Fitting a nanobody to the bacterial protein Plav_3586

A protein surface that mixes hydrophobic groups with arginines poses two chemical problems at once. A binder must fit the nonpolar parts closely enough to displace water, while leaving each nearby charge either solvated or paired. The bacterial UPF0102 protein Plav_3586 presents such a site, formed by a helical face, a neighboring strand and adjoining loops. Here a nanobody is varied against it. Every verdict on binding comes from scoring the interface of a predicted structure, so neither structures nor outcomes are measured.

The target sequence is: MKPARFAPRAARKGNPATGLAAYRLGLRAETLAVLLLRLKGYRVVARRLKTPAGEIDLVVRRGRALAVVEVKARGEGDAAAEALLPRQQRRLERAAAHLLGRYPHFADLDLRFDVVLIVPRRWPRHLADAWRP

The starting nanobody is: QLQLQESGPGLVKPSETLSLTCTVSGGSVTDEYYVWGWIRQPPGKGLEWIGHILGGVDTDYNPSLENRVTISVDTSKNQFSLKLSSVTAADTAVYYCARFGIFRSKRGISFVRGQGTLVTVSS

This is the structural model for those sequences.
Amino acid sequence: MKPARFAPRAARKGNPATGLAAYRLGLRAETLAVLLLRLKGYRVVARRLKTPAGEIDLVVRRGRALAVVEVKARGEGDAAAEALLPRQQRRLERAAAHLLGRYPHFADLDLRFDVVLIVPRRWPRHLADAWRP
Amino acid sequence: QLQLQESGPGLVKPSETLSLTCTVSGGSVTDEYYVWGWIRQPPGKGLEWIGHILGGVDTDYNPSLENRVTISVDTSKNQFSLKLSSVTAADTAVYYCARFGIFRSKRGISFVRGQGTLVTVSS
Repeated sequence: MKPARFAPRAARKGNPATGLAAYRLGLRAETLAVLLLRLKGYRVVARRLKTPAGEIDLVVRRGRALAVVEVKARGEGDAAAEALLPRQQRRLERAAAHLLGRYPHFADLDLRFDVVLIVPRRWPRHLADAWRP
Repeated sequence: QLQLQESGPGLVKPSETLSLTCTVSGGSVTDEYYVWGWIRQPPGKGLEWIGHILGGVDTDYNPSLENRVTISVDTSKNQFSLKLSSVTAADTAVYYCARFGIFRSKRGISFVRGQGTLVTVSS
């Protein structure tokens, strides 16, 4: 249970299928984030959106809010920092710029950068407006 | 204030290259938080994204056009350009240059578009 569901991409020492297990865990964290956001009334616009500046985990919309969401899956013992490092923030900002260029009709929306934190045996946390460029 | 002006030939022969330039005043084409792009509207149809460049370096193109399109920047003239090769009558459209910003607070999300220029592909 522990290594398969909410354990993040953090190294799962002792499990020989680490590569595939870590990949599957990432997919499950993203699915939990989607479920949480849908329960809050968001519509998923895109998942794993590839851009020249990197991949965006989720793009979601609710009314005028358009959120670029980073999903952070962490093990319970890792007590993850909620904020992204400035370099990671800039990567997502550039990726969001590509998103807006690609879809000009999003220009009237309020762009926001969010984090969803997934930790085993805890409720997922949605950190809306986690940083501003 | 920020102004965008398209320039280039309004008539292009089939199989040749369509070439347009957007001159930017009141801003910098290399500002890393702005996307500078080209969109077009064929007669009687909706807007189509052609491609764009972020911060003067990162390009992204509409997959349907990517084999024929190049977007570039001339920082000394504060301009960005479109080249679309091997044109046909289907490329006849009004072409616009545009800028998109990602700032939500002081600068806000912004969309600024030029006046547009009609390019006709005809013999």

At the start, the binder's CDR1, CDR2 and framework Trp49 meet the target helix between Arg94 and Arg102, while CDR3 covers target Leu100, Ala107 and Leu111. Each mutant is made from the best design so far, called the template, and is compared with it.

The first mutant combines F100Y and I109L in CDR3. Binder Phe100 rests against target Leu100, Gly101, Pro104 and Ala107, and binder Ile109 against target Leu100, Ala107 and Leu111. The modelled interaction is about the same, and the template stays. The tyrosine keeps the old ring's contacts except Ala107, whereas the leucine has no consistent partner. The contacts do not explain why these losses cost so little.

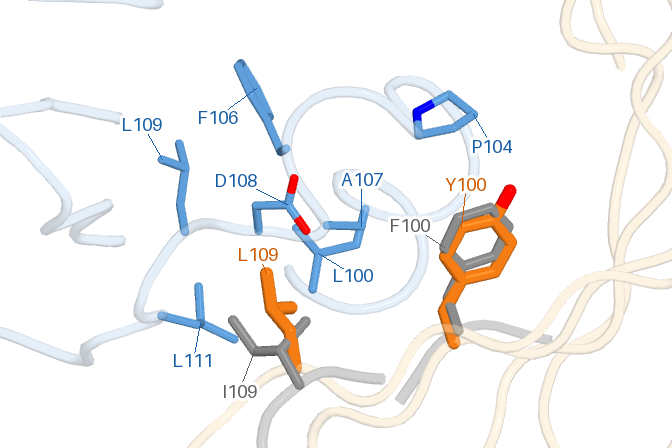
F100Y and I109L are shown near target Leu100, Pro104, Ala107 and Leu111, with old side chains gray, new ones orange and target residues blue. These views use one predicted model apiece and draw its polar contacts as dashes; only those that persist from model to model count as bonds in the text.

In CDR2, L54Y replaces a leucine that lies across target Arg94, Ala97 and His98. The modelled interaction gets much weaker, and the mutation is dropped. Tyrosine touches only Arg94, and binder Ile102 shifts from target Ala97 to Phe113. The long, rigid ring probably cannot settle against the helix as leucine does.

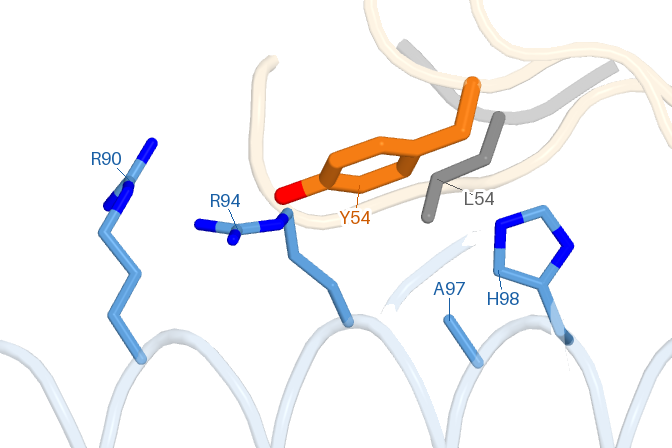
L54Y is shown with target Arg90, Arg94, Ala97 and His98.

The next mutant pairs Y33K in CDR1 with H52T in CDR2. Binder Tyr33 grazes target Arg90 and Glu93, while binder His52 hydrogen-bonds to target His98 and also contacts Gly101 and Arg102. By the score the pair is far inferior, so it is set aside. No reliable binding pose emerges. Lysine near Arg90 might be repelled, and threonine might fit the helix poorly, but the two effects cannot be separated.

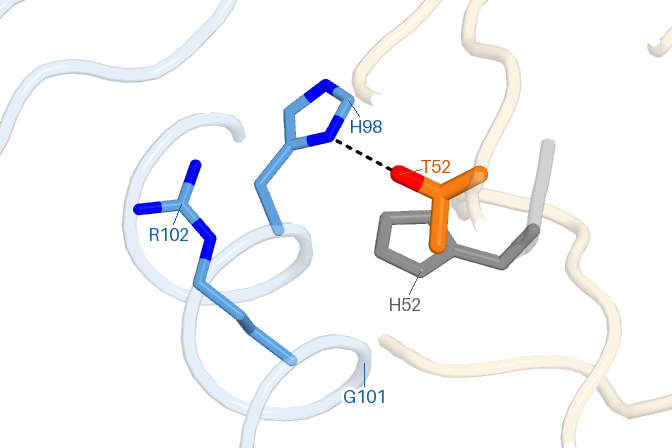
H52T is shown with target His98, Gly101 and Arg102.

D60T neutralizes a CDR2 aspartate that touches target Pro52 and forms a salt bridge with target Arg102. The result is a weaker modelled interaction, and the aspartate stays. Threonine only brushes target Pro52 and His98, and binder Leu54 and Ile102 both lose target Ala97. Loss of the charge pair is the likely cause.

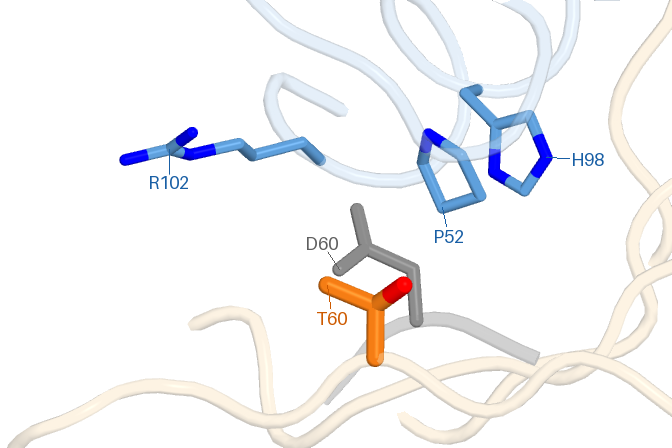
D60T appears beside target Pro52, His98 and Arg102.

V35L adds a carbon to the CDR1 valine that sits on target Ala97. This mutant is far inferior by the score and is discarded. The prediction no longer places the binder with confidence. Valine presumably occupies a tight space, where a longer side chain would hold the surrounding surfaces apart.

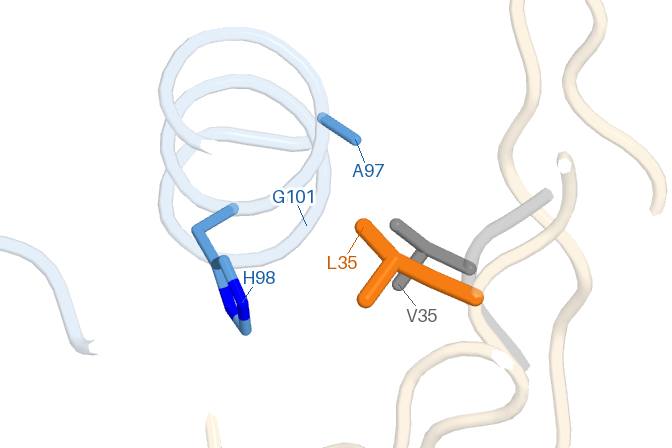
V35L appears beside target Ala97, His98 and Gly101.

Y33D puts an acid in place of the CDR1 tyrosine that skims target Arg90 and Glu93. The modelled interaction hardly changes, and the template is retained. Aspartate finds no lasting partner, although elsewhere binder Arg107 gains a backbone hydrogen bond to target Leu111. The tyrosine ring seems dispensable, and a nearby arginine does not guarantee an acid a salt bridge.

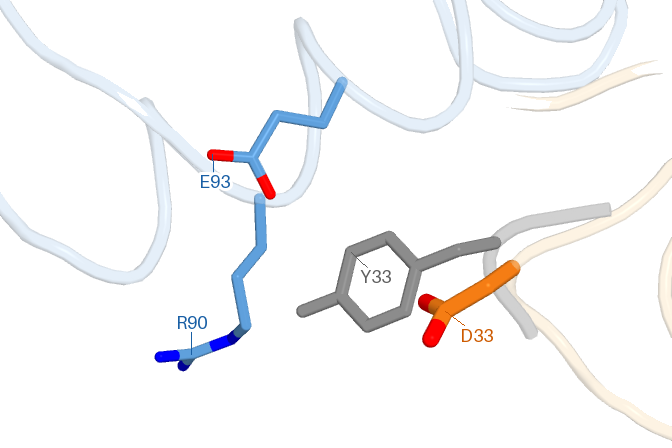
Y33D is shown with target Arg90 and Glu93.

D58E lengthens a CDR2 aspartate that only just reaches target His98. The modelled interaction gets stronger, and this mutant becomes the template. Glutamate forms a salt bridge with target Arg94, hydrogen-bonds to His98, and lies against Pro52 and His98. Since the charge is unchanged, the gain probably comes from reach, with the extra methylene bringing the carboxylate to its partners.

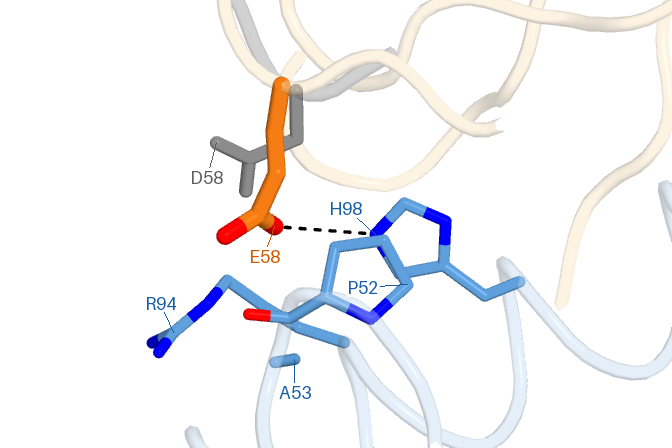
D58E is shown among target Pro52, Ala53, Arg94 and His98.

F100I exchanges the CDR3 ring, now touching target Leu100, Gly101 and Pro104, for a branched aliphatic group. The mutant is superior by the score, so Ile100 joins Glu58 in the template. Isoleucine touches only target Leu100, but binder Phe111 now reaches target Pro104, while binder Glu58 loses some packing. An unfavorable approach between binder Arg104 and target Arg132 disappears, though binder Arg107 comes near that charge instead. Removing the bulky ring may let CDR3 settle more comfortably.

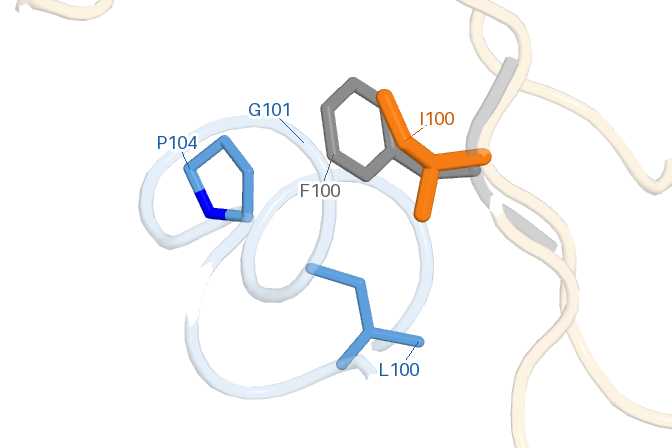
F100I is shown with target Leu100, Gly101 and Pro104.

I100N makes the same position polar, replacing the isoleucine that leans on target Leu100. By the score the two designs are comparable, and isoleucine is kept. Asparagine still touches that leucine and adds a hydrogen bond to its backbone. This bond may repay the cost of taking an amide out of water.

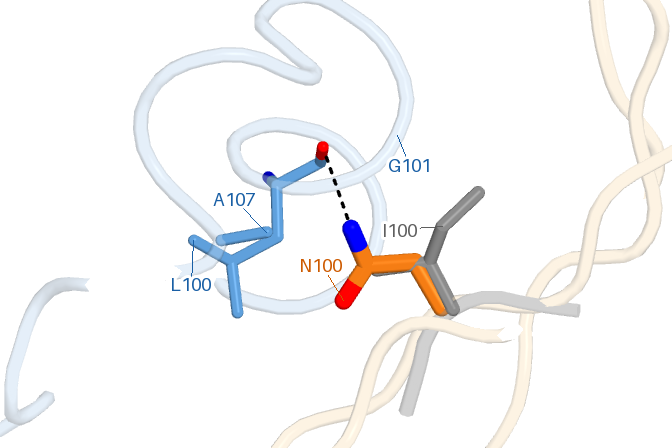
I100N is shown with target Leu100, Gly101 and Ala107.

R107E reverses the charge of a CDR3 arginine that lies close to target Arg132. The modelled interaction holds level, and the mutation is not adopted. Glutamate does form a salt bridge with Arg132, but it also sits near target Asp129. With both signs present on this part of the target, one repulsion appears to be traded for another.

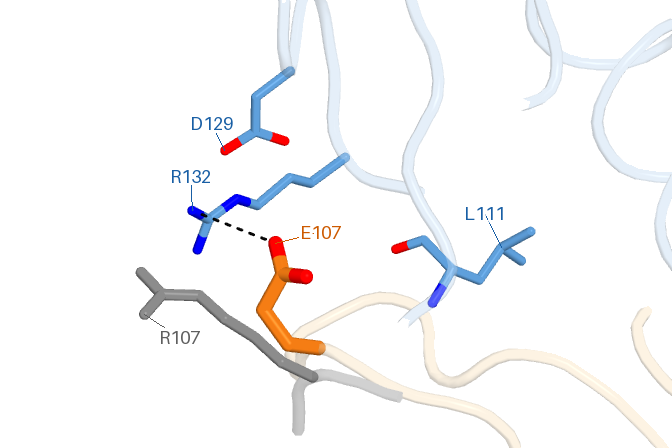
R107E appears beside target Leu111, Asp129 and Arg132.

F103W enlarges a CDR3 ring in glancing contact with target Pro133. The mutant is roughly equal by the score, leaving the template as it is. Tryptophan makes no persistent contact; binder Tyr33 gains target Arg90, and binder Phe111 loses target Pro104. The added surface probably has nothing on the target to cover.

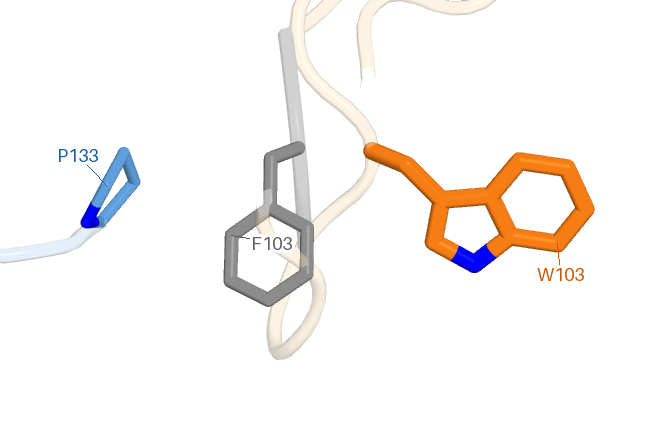
F103W appears beside target Pro133.

I100V trims a carbon from the CDR3 isoleucine next to target Leu100. Little happens to the modelled interaction, and isoleucine remains. Valine keeps the same contact, which suggests that the extra carbon contributes little.

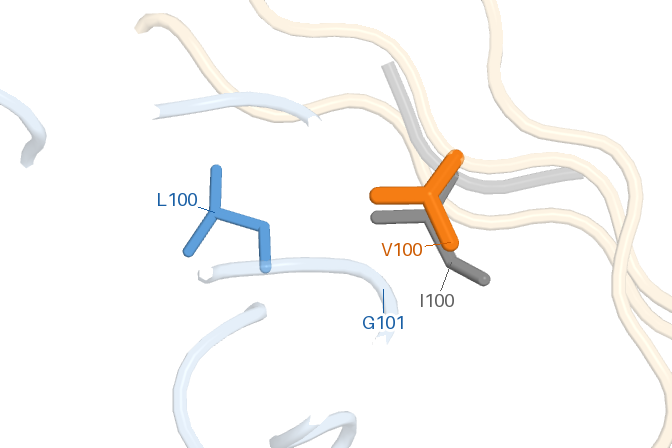
I100V is shown with target Leu100 and Gly101.

G101T gives a side chain to a CDR3 glycine that lightly touches target Leu100. The score puts this mutant on a par with the template, which is kept. Threonine has no regular target contact, and binder Arg107 moves away from target Arg132. The loop apparently does not depend on glycine's flexibility here.

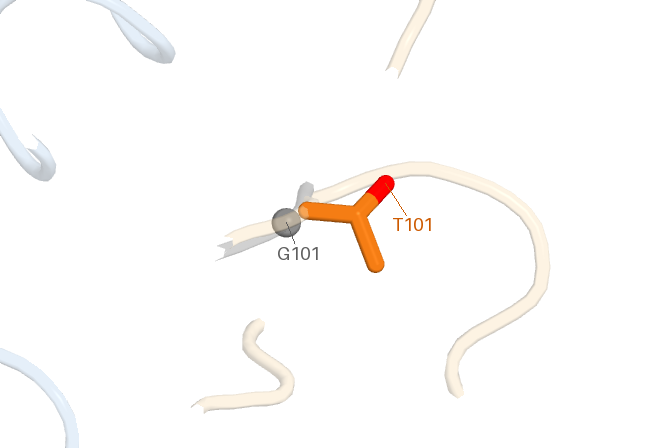
G101T is shown with no target residue close enough to be drawn.

I100M and F103R together alter the CDR3 isoleucine on target Leu100 and the phenylalanine at the edge of target Pro133. The modelled interaction is essentially unchanged, and neither is carried forward. Methionine lies against target Gly101 and Pro104, binder Phe111 loses that proline, and the arginine finds no stable partner. Packing seems to be redistributed without net gain.

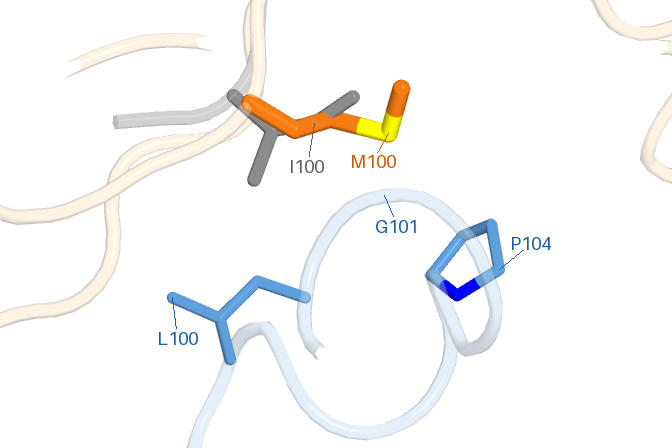
I100M is shown with target Leu100, Gly101 and Pro104.

Y34F and W36F change two CDR1 aromatic residues, neither in sustained contact with the target. A stronger modelled interaction results, and both enter the template. The phenylalanines do not engage the target either, but binder Tyr33 now meets target Arg90 and binder Ile100 reaches target Pro104. The effect is probably indirect, perhaps through packing within the nanobody that positions its loops. Neither mutation can be credited alone.

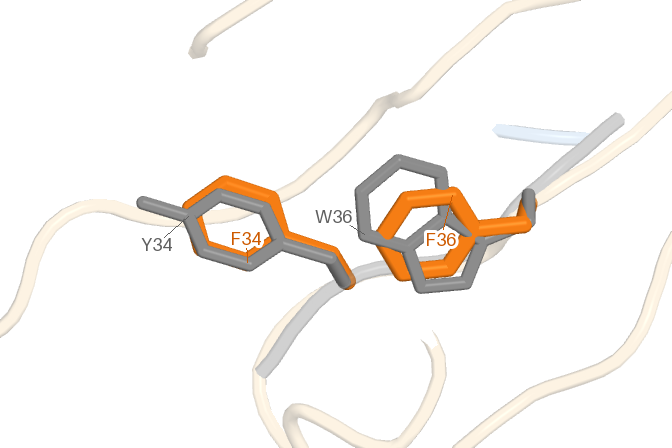
Y34F and W36F are shown with no target residue near enough to be drawn.

G101I and F111M replace the CDR3 glycine bordering target Leu100 and the phenylalanine resting on target Pro104 and Ala107. The pair proves inferior by the score and is dropped. Methionine keeps both partners, while the new isoleucine has no steady one. Binder Ile102 gains contacts along the target helix, but binder Tyr33 loses target Arg90, and binder Arg107 loses a salt bridge that it makes with target Asp129 in the template. The loop may have shifted unfavorably, though either mutation could be responsible.

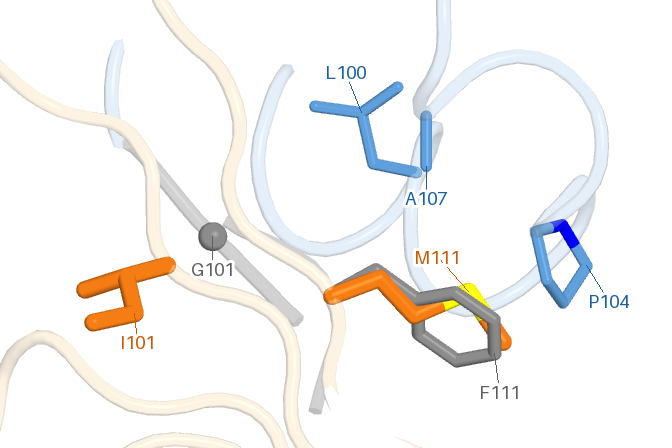
G101I and F111M appear with target Leu100, Pro104 and Ala107.

H52S shortens the CDR2 histidine that hydrogen-bonds to target His98 and touches target Gly101. The modelled interaction stays about as strong, and histidine is retained. Serine makes no dependable contact, so the histidine's bond appears expendable, possibly because binder Glu58 also engages His98. The earlier Y33K and H52T mutant lacked Glu58, so its cause remains open.

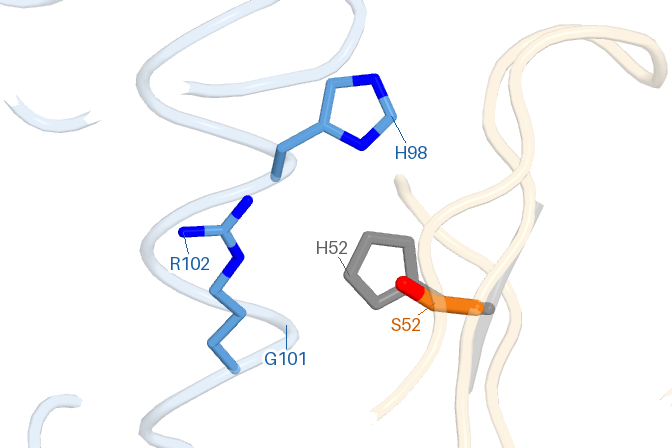
H52S appears with target His98, Gly101 and Arg102.

The best design of the series carries Y34F, W36F, D58E and F100I. It is far superior to the start by the score, and its interface is predicted with confidence.

Its sequence is: QLQLQESGPGLVKPSETLSLTCTVSGGSVTDEYFVFGWIRQPPGKGLEWIGHILGGVETDYNPSLENRVTISVDTSKNQFSLKLSSVTAADTAVYYCARIGIFRSKRGISFVRGQGTLVTVSS

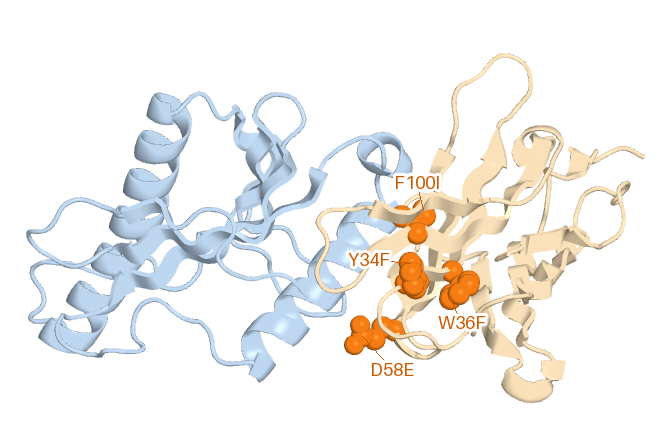
The whole final complex is shown with the target pale blue, the binder pale orange and the side chains that differ from the start as orange spheres.

Against this target, the predictions favor compact hydrophobic side chains on the helix, flanked by acids that reach its arginines. Binder Val35 and Leu54 cover the surface around target Ala97, and the larger residues tried there fare much worse. Binder Asp60 pairs with target Arg102, and position 58 does better with the length of glutamate, which reaches target Arg94 and His98. Binder Glu32 pairs with target Arg90, and binder Trp49 covers target Gly101 and Arg102, although neither position is varied.

In CDR3, the predictions favor a nonaromatic residue at position 100, where isoleucine, valine and asparagine perform alike. Binder Ile102, Ile109 and Phe111 spread nonpolar contact over target Pro104, Ala107, Leu111 and Phe113, and the loop's backbone hydrogen-bonds to target Leu111 and Pro133. Away from direct contact, phenylalanines at binder positions 34 and 36 are favored as a pair. Binder positions 33, 52, 101, 103 and 107 each tolerate the single mutation tried. The changes to avoid, by these predictions, are added bulk at 35 or 54, loss of the acid at 60, and the combinations Y33K with H52T and G101I with F111M.